# Recognition of RuvA by an antibody Fv

RuvA is the bacterial protein that recognizes Holliday junctions during branch migration. The site considered here spans helices, loops and a short stretch of strand, and mixes charged side chains with nonpolar ones.

Target sequence: MIWEIEGKVKRKGPTWAILDVNGVGFKVIVPLTTSERLRVGKDFLLYTAMLIRDEKPELYGFSEERERDIFLSLIEIPGIGPRTVISLFSGITVEEFEHAVERGDSSLLSSVKGIGKKKAERIIFELKGKLEKPERGDELAVRALVSLGYKKKEAEEKIRKIRKEKPELGVEELVKEALKG

Starting antibody: VH: DVQLQESGPSLVKPSQTLSLTCSVTGDSISARSWSWIRKFPGNRLEYMGYVLFNGIARYNPSLKSRISITRDTSKNQYYLDLNSVTTEDTATYYCANNQLDYWGQGTLVTVSA VL: DIVLTQSPATLSVTPGNSVSLSCRASQSIRDRLHWYQQKSHESPRLLIKAASERESGIPSRFSGSGSGTDFTLSINSVETEDFGMYFCQQDVLSIKTFGGGTKLEIK

Modelled complex:
């Protein structure tokens, strides 16, 4: 539901921040590496994922869109919860994670508290060869059009045409452009 | 207003352990990751490694067998230990936050017999 | 294993003129490239983060550009206080690396 938040950083801790968006304070759970980029009193754009845990919404945020996308892939793996992924990206970069998965380097992954040898091997097994970046926002834009009533093939064709002409558009802009025509 | 200050010996003999302290004020060391960097004669900078807010450390592979970075949260300090030093370890040593936007003043350590 | 190559090693300039310093990465680092200035007897000072974002308090004559593998630090109308060492640094990997530096000196 909430996909991005841009707001003024009101307060922060090692793995959380409060962003003020026009008087509404959003608590966002973030990796340490993301928290360290935030400055209290300054605006920042976080790429987010909202999850329901124990009947409560929790908002997870990242400084890069790729981090959020990998977060979503990781939490689909049995035994890998969202707080485990926050711990992972607090200790290593997304590039190091991708490299470790592609090389089968389970020892780097298992150096993270809460990720033992079995979990690290499961992550590598599930993700090896699958971390190539999709077109920016294209899969999400297709999903948005399908939710608005387009057939999947039709949505894919529209998005592909727009991306060919305007390679820099984000998800929102792709959807807006697709709805024009 | 985070401030960092290095302290320790300015002269260390070969084969000994170089031990430095970084004292941090203006923030809790449990709130961030912290790093050590050194600058050799000739102006080459080397990132040595870091310690996370939870105490886990990672090191530059060139130093992994000789380096240890630890911390004491009750003193708001973190430490560098570099074992088995040689004259090639003569450098100015800096502590910094891991984002490298707050730096200490640096301390010159000479390794000489 | 990301190597940053800075050029030139030394750049002599008359104050008032403009210069460009180059940093080239051995592989794509997107925009995860930062620029530092270090004057004699001082600690490194962050100038530009994320390739193009000027730090607070840094004069507008400093600017950064580039992405991927090729990055440039530009100084328009160099002033006498700008002489010193300039380093690029990447943080795409958690074990960071620096370029070899460019010395900016008076011509």
């Amino acid at each position: 539901m909430i996909w991005e938040i841009e707001g003024k950083v009101k307060r922060k801790g090692p793995t959380w921040a409060i962003l003020d968006v026009n008087g509404v304070g959003f608590k966002v759970i973030v990796p340490l590496t993301t928290s360290e980029r935030l400055r209290v009193g300054k605006d920042f754009l976080l790429y987010t994922a909202m999850l329901i845990r124990d009947e409560k919404p929790e908002l997870y945020g990242f400084s890069e869109e790729r981090e959020r996308d990998i977060f979503l892939s990781l939490i689909e793996i049995p035994g890998i919860g969202p707080r485990t992924v926050i711990s992972l990206f607090s200790g290593i970069t997304v590039e190091e994670f991708e490299h470790a998965v592609e090389r089968g380097d389970s020892s780097l992954l298992s150096s993270v508290k809460g990720i033992g040898k079995k979990k690290a091997e499961r992550i590598i097994f599930e993700l090896k060869g699958k971390l190539e970046k999709p077109e920016r926002g294209d899969e999400l834009a297709v999903r948005a059009l399908v939710s608005l009533g387009y057939k999947k093939k039709e949505a894919e064709e529209k998005i592909r045409k727009i991306r060919k002409e305007k390679p820099e558009l984000g998800v929102e802009e792709l959807v807006k452009e697709a709805l024009k025509g | 207003d985070v401030q960092l200050q290095e302290s320790g010996p300015s002269l260390v003999k070969p084969s000994q352990t170089l031990s430095l302290t970084c004292s941090v004020t203006g923030d809790s060391i449990s709130a961030r990751s912290w790093s050590w960097i050194r600058k050799f004669p000739g102006n080459r900078l080397e990132y040595m490694g870091y310690v996370l807010f939870n105490g886990i450390a990672r090191y530059n592979p060139s130093l992994k067998s000789r380096i240890s970075i630890t911390r004491d949260t009750s003193k708001n300090q973190y430490y560098l230990d570099l074992n088995s030093v040689t004259t090639e370890d003569t450098a100015t040593y800096y502590c910094a936050n891991n984002q490298l936007d707050y730096w200490g003043q640096g301390t010159l350590v000479t390794v000489s017999a | 294993d990301i190597v940053l190559t800075q050029s030139p090693a030394t750049l002599s300039v008359t104050p008032g003129n403009s210069v460009s310093l180059s940093c080239r990465a051995s592989q794509s680092i997107r925009d995860r490239l930062h620029w530092y200035q270090q004057k004699s007897h001082e600690s490194p000072r962050l100038l530009i983060k994320a390739a193009s974002e000027r730090e607070s308090g840094i004069p507008s004559r400093f600017s950064g550009s580039g992405s991927g593998t090729d990055f440039t630090l530009s100084i328009n109308s160099v002033e006498t206080e700008d002489f010193g060492m300039y380093f690029c640094q990447q943080d795409v990997l958690s074990i960071k690396t620096f370029g070899g530096g460019t010395k900016l000196e008076i011509k």

Numbering runs sequentially along each chain rather than by an antibody scheme. All structures and mutational effects described here are inferred from computation, not measured.

In the starting model, heavy-chain F53 rests against target P14, T15 and L32, while heavy-chain S33 and Q99 hydrogen-bond to target E36. Heavy-chain R58 and light-chain L93 and S94 surround target E96. Light-chain R30 and R32 form salt bridges with target E64, and the former also reaches target E95.

## 1. Light-chain E55D

Light-chain E55D is predicted to leave binding essentially unchanged. This CDR-L2 glutamate only grazes target R39, and the shorter aspartate makes no lasting contact, so there seems little to lose. Although heavy-chain R58 gains a hydrogen bond to the target G91 backbone, the starting design remains the current lead.

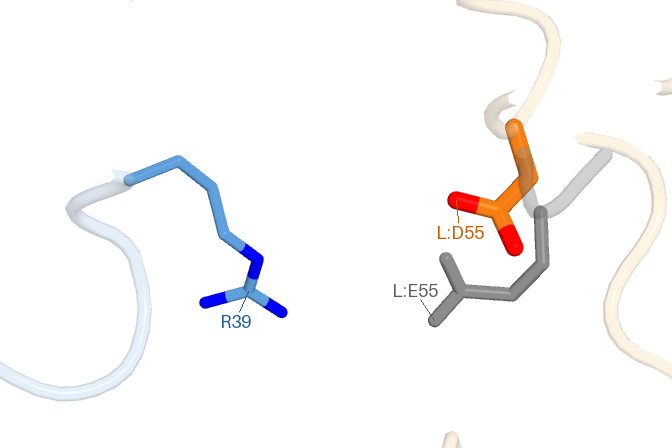
Light-chain E55D near target R39, with the old side chain gray, the new one orange and the target blue. Only one of the repeated predictions is pictured each time, with dashes for its possible hydrogen bonds; the description keeps to bonds found in a majority of the models.

## 2. Heavy-chain R32Q

The calculation favors heavy-chain R32Q, which is carried forward. The CDR-H1 arginine merely brushes target E36, and the neutral glutamine has no consistent partner in this model. The contacts do not explain the gain.

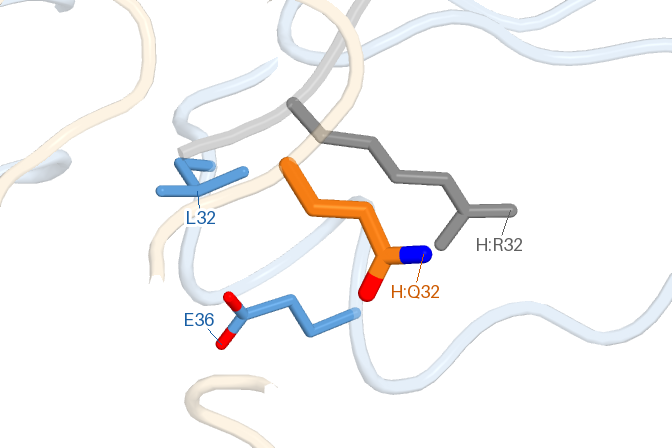
Heavy-chain R32Q with target L32 and E36.

## 3. Light-chain R32S

Light-chain R32S is predicted to weaken binding and is dropped. The CDR-L1 arginine lies near target R37, so serine might be expected to relieve repulsion, yet the variant cannot be placed reliably. A long cationic side chain may be useful because target E64, its partner in the starting model, is also nearby.

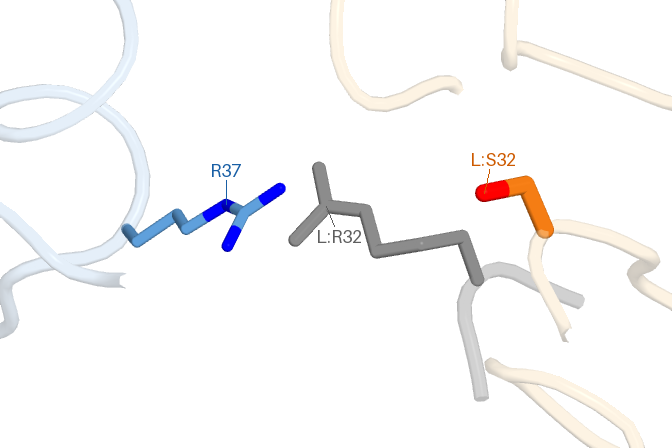
Light-chain R32S beside target R37.

## 4. Light-chain R30L/S94T

The light-chain R30L/S94T variant is predicted to bind worse than the current lead. Leucine cannot reproduce the CDR-L1 arginine's salt bridges to target E64 and E95. In CDR-L3, threonine keeps a hydroxyl but adds a methyl where serine hydrogen-bonds to target E96. The new arrangement is uncertain, and either mutation could be responsible.

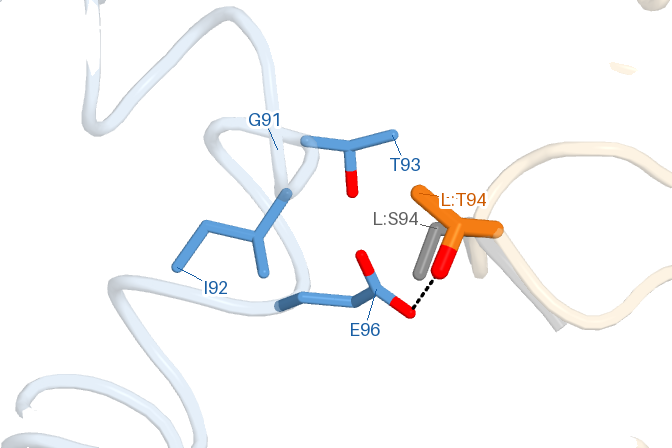
Light-chain S94T with target G91, I92, T93 and E96.

## 5. Heavy-chain F53L

Heavy-chain F53L is predicted to destabilize the complex and is not kept. Leucine at this CDR-H2 position still meets target P14 and L32 but no longer reaches T15. The antibody shifts, and heavy-chain R58 loses its salt bridge to target E96. A broad aromatic ring may seat the loop better on this largely nonpolar patch.

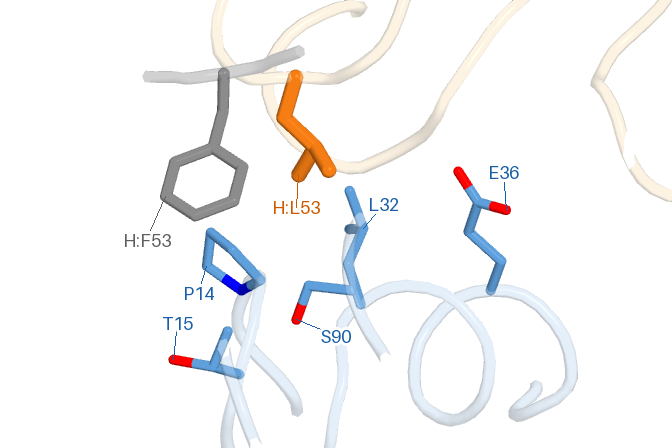
Heavy-chain F53L among target P14, T15 and L32.

## 6. Heavy-chain L52V with light-chain R32Q/L93P

Combining heavy-chain L52V with light-chain R32Q/L93P is strongly disfavored by the calculation. Valine shortens a CDR-H2 side chain that skims target L32, S90 and G91, glutamine removes the charge near target R37, and proline replaces a leucine lying against target E96. No dependable binding geometry emerges, and this variant cannot separate the three effects.

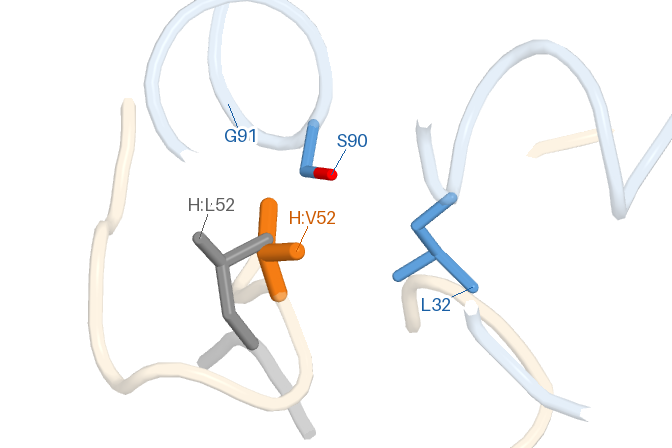
Heavy-chain L52V with target L32, S90 and G91.

## 7. Heavy-chain L52N/R58P with light-chain R30F

With heavy-chain L52N/R58P and light-chain R30F, the antibody is predicted to bind far more weakly. Asparagine makes a lightly engaged position polar, while the other mutations remove the arginines that pair with target E96, E64 and E95. Lost charge complementarity is a plausible cause, but the modelled complex is too uncertain to confirm it.

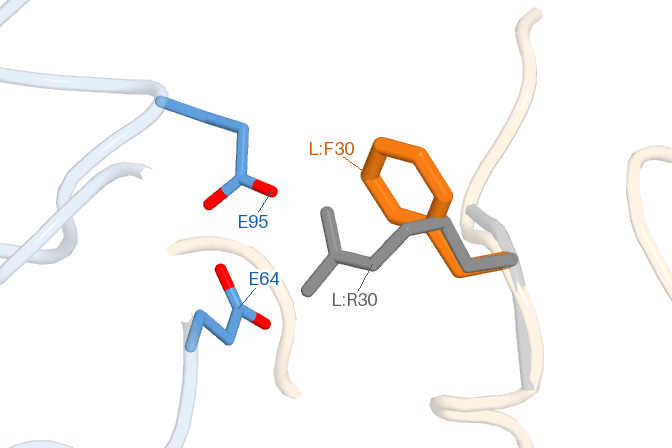
Light-chain R30F, superimposed on the earlier design's pose, near target E64 and E95.

## 8. Heavy-chain R58W

Heavy-chain R58W is predicted to weaken binding greatly, so arginine stays. In the current lead, this CDR-H2 residue both hydrogen-bonds to the target G91 backbone and forms a salt bridge with target E96. Bulky, neutral tryptophan cannot fill that double role, which may explain why the variant finds no well-defined orientation.

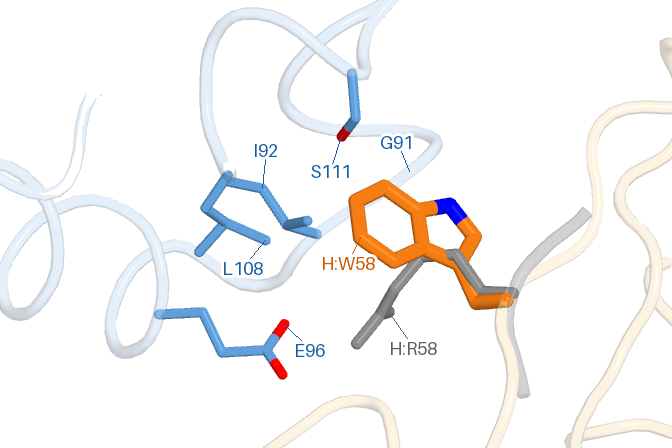
Heavy-chain R58W with target G91, I92, E96, L108 and S111.

## 9. Heavy-chain L52Q

Heavy-chain L52Q is predicted to stabilize the complex and joins heavy-chain R32Q in the current lead. Where leucine makes only glancing contacts with target L32, S90 and G91, glutamine settles against L32. Its longer reach and polar tip may suit this border between a nonpolar side chain and exposed backbone. The gain comes even though heavy-chain Y50 loses its hydrogen bond to the target G91 backbone.

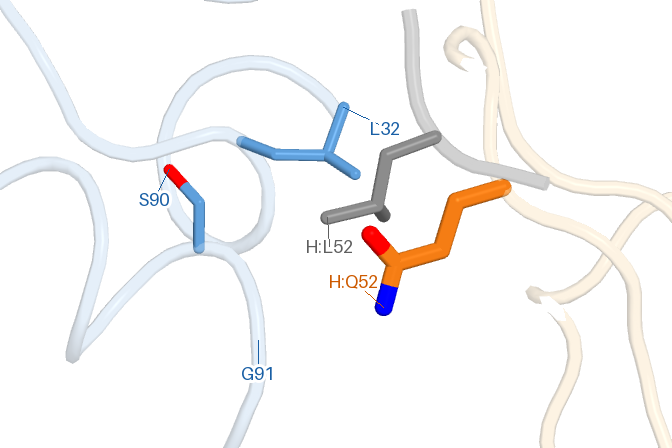
Heavy-chain L52Q beside target L32, S90 and G91.

## 10. Heavy-chain Q52L with light-chain R30S/L93N

The variant carrying heavy-chain Q52L and light-chain R30S/L93N is predicted to bind much worse. It gives up the glutamine against target L32, the arginine bridging target E64 and E95, and the leucine against target E96, and its placement is unresolved. The reversion probably contributes, given variant 9, but each mutation's share is unknown.

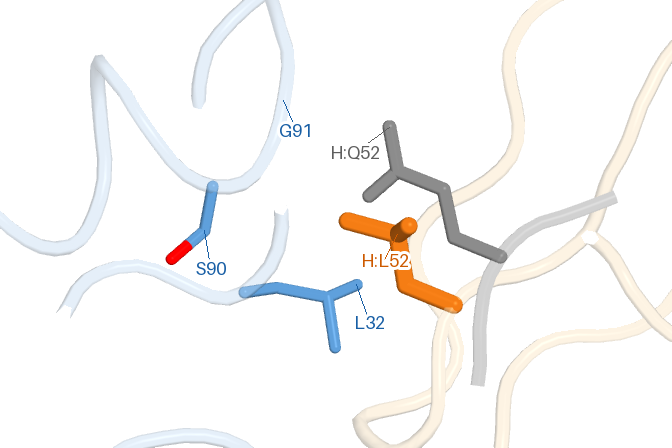
Heavy-chain Q52L with target L32, S90 and G91.

## 11. Heavy-chain G55T with light-chain V92L/S94G

The calculation strongly disfavors heavy-chain G55T with light-chain V92L/S94G. In the current lead, the CDR-H2 glycine has no regular target contact. Light-chain V92 lies against target E95 and bonds through its backbone to target T93, while light-chain S94 holds target E96 through both backbone and hydroxyl. Losing that hydroxyl or altering loop shape could matter, but there is no trustworthy model to decide.

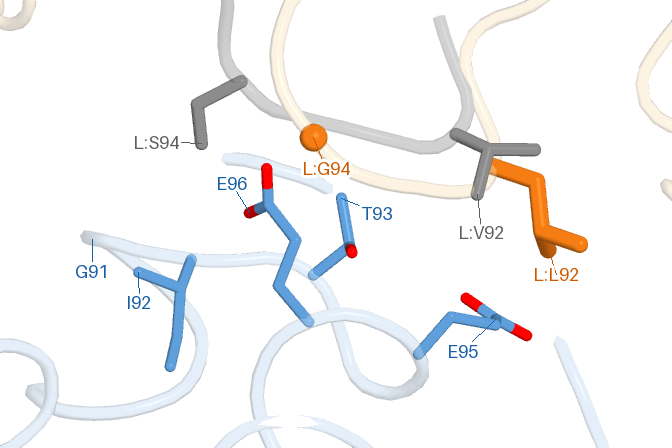
Light-chain V92L/S94G near target T93, E95 and E96.

## 12. Light-chain S28N/S94L

Light-chain S28N/S94L is predicted to bind more weakly and is set aside. In CDR-L1, asparagine loses the serine's backbone-to-backbone hydrogen bond with target E135. In CDR-L3, leucine keeps the backbone bond to target E96 and presses against target I92, T93 and E96, but has no hydroxyl to offer. The added packing apparently fails to repay the lost hydrogen bonds, though neither mutation is tested alone.

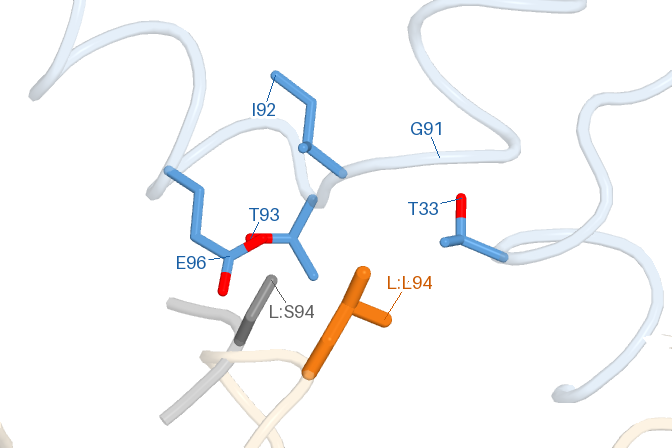
Light-chain S94L among target I92, T93 and E96.

## 13. Light-chain L93P

Light-chain L93P is predicted to destabilize the complex severely. The leucine normally rests on target E96, and with proline no convincing docked arrangement appears. Proline restricts the backbone and may distort CDR-L3, where both neighboring residues make main-chain hydrogen bonds to the target. This mutation could be enough to account for variant 6.

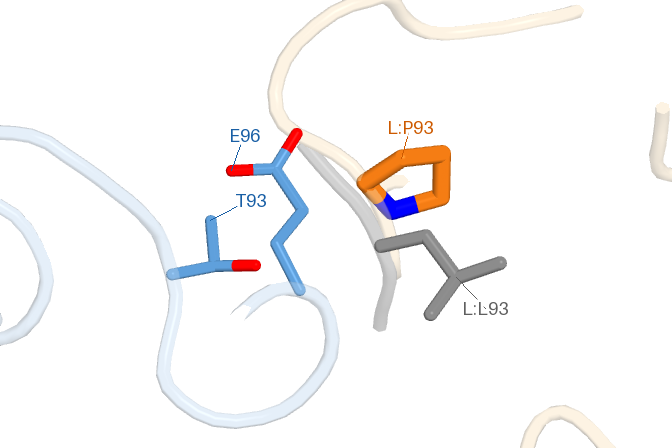
Light-chain L93P with target T93 and E96.

## 14. Heavy-chain S30M/A31Q/F53Y

The heavy-chain S30M/A31Q/F53Y variant is predicted to bind more tightly and becomes the current lead. In CDR-H1, methionine grazes target P14 as serine did, while glutamine adds faint contact with target K12, G13 and P14. Tyrosine preserves the aromatic packing on target P14 and L32. These changes in contact are small, and no single mutation can take the credit.

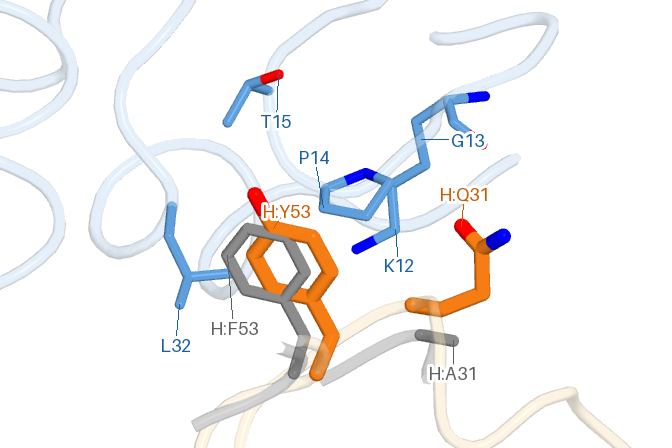
Heavy-chain A31Q/F53Y with target K12, G13, P14, T15 and L32.

## 15. Light-chain R32K/L93M

Light-chain R32K/L93M is predicted to strengthen binding, and both mutations are retained. Lysine remains near target R37 but forms a salt bridge with target E64 that the arginine lacks in the preceding lead. Methionine takes over the leucine's contact with target E96, and light-chain R30 now leans against target R66. Better charge pairing may contribute, although the two mutations are not separated.

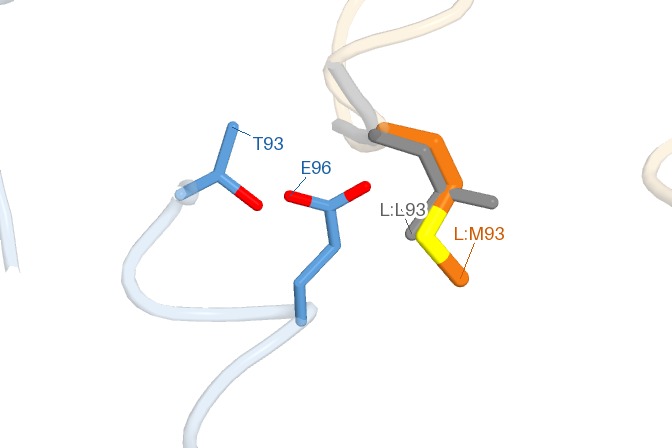
Light-chain L93M near target T93 and E96, with the old binder superimposed on the new pose.

## 16. Light-chain S52W

The calculation is indifferent to light-chain S52W, and the current lead stands. This CDR-L2 serine has no persistent target contact, and even tryptophan only just reaches target L140, suggesting a peripheral position.

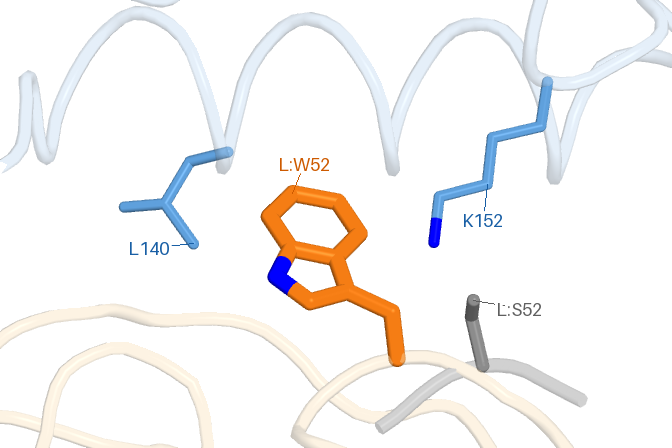
Light-chain S52W with target L140 and K152.

## 17. Heavy-chain Q52N

Heavy-chain Q52N is predicted to bind worse, so glutamine is kept. In the current lead, glutamine lies against target L32 and also hydrogen-bonds to the target S90 backbone. Asparagine, one methylene shorter, loses the bond and scarcely reaches L32. The amide seems useful only at sufficient length.

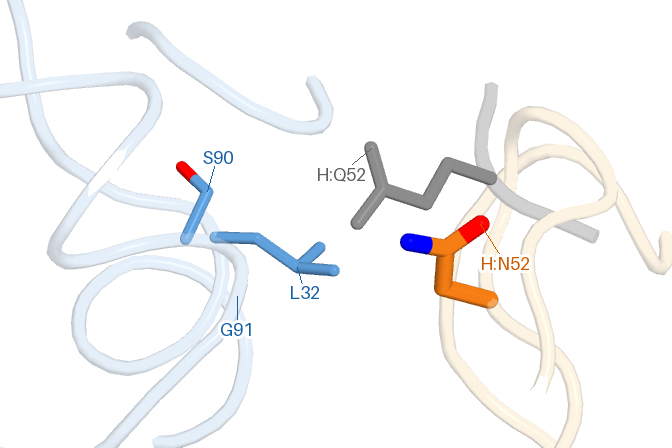
Heavy-chain Q52N beside target L32, S90 and G91.

## What the site asks of a binder

The best design carries heavy-chain S30M/A31Q/R32Q/L52Q/F53Y and light-chain R32K/L93M, and is predicted to bind far better than the starting antibody.

Final sequence: VH: DVQLQESGPSLVKPSQTLSLTCSVTGDSIMQQSWSWIRKFPGNRLEYMGYVQYNGIARYNPSLKSRISITRDTSKNQYYLDLNSVTTEDTATYYCANNQLDYWGQGTLVTVSA VL: DIVLTQSPATLSVTPGNSVSLSCRASQSIRDKLHWYQQKSHESPRLLIKAASERESGIPSRFSGSGSGTDFTLSINSVETEDFGMYFCQQDVMSIKTFGGGTKLEIK

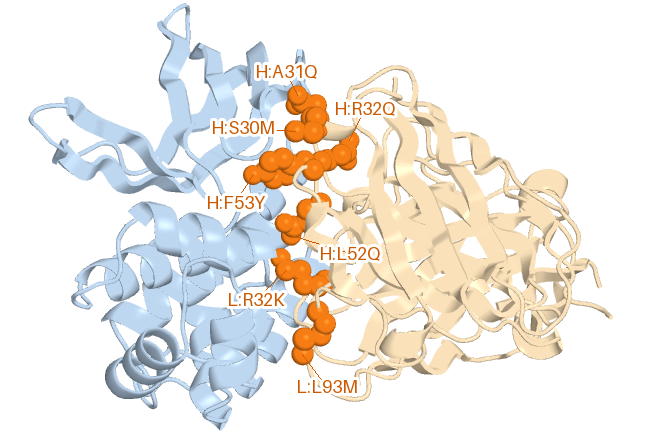
The whole final complex, with the target pale blue, the binder pale orange and side chains that differ from the start as orange spheres.

The predictions favor positive charges facing the target's glutamates: heavy-chain R58 at target E96, light-chain R30 at target E64 and E95, and light-chain K32 at target E64. In CDR-L3, they favor an undistorted backbone that can bond to target T93 and E96, with a flexible nonpolar side chain at light-chain 93 and serine at light-chain 94. The evidence for light-chain R30 and S94 comes only from combined mutations.

Around target P14 and L32, the preferred residues are an aromatic at heavy-chain 53 and a glutamine at heavy-chain 52, long enough to reach the target S90 backbone. In the final model, heavy-chain Q32, S33 and Q99 gather around target E36, and heavy-chain D101 pairs with target R39, although the last three of these antibody positions are untested.

The calculations argue against removing the interfacial positive charges, putting proline at light-chain 93, shortening heavy-chain Q52, or exchanging the ring at heavy-chain 53 for leucine.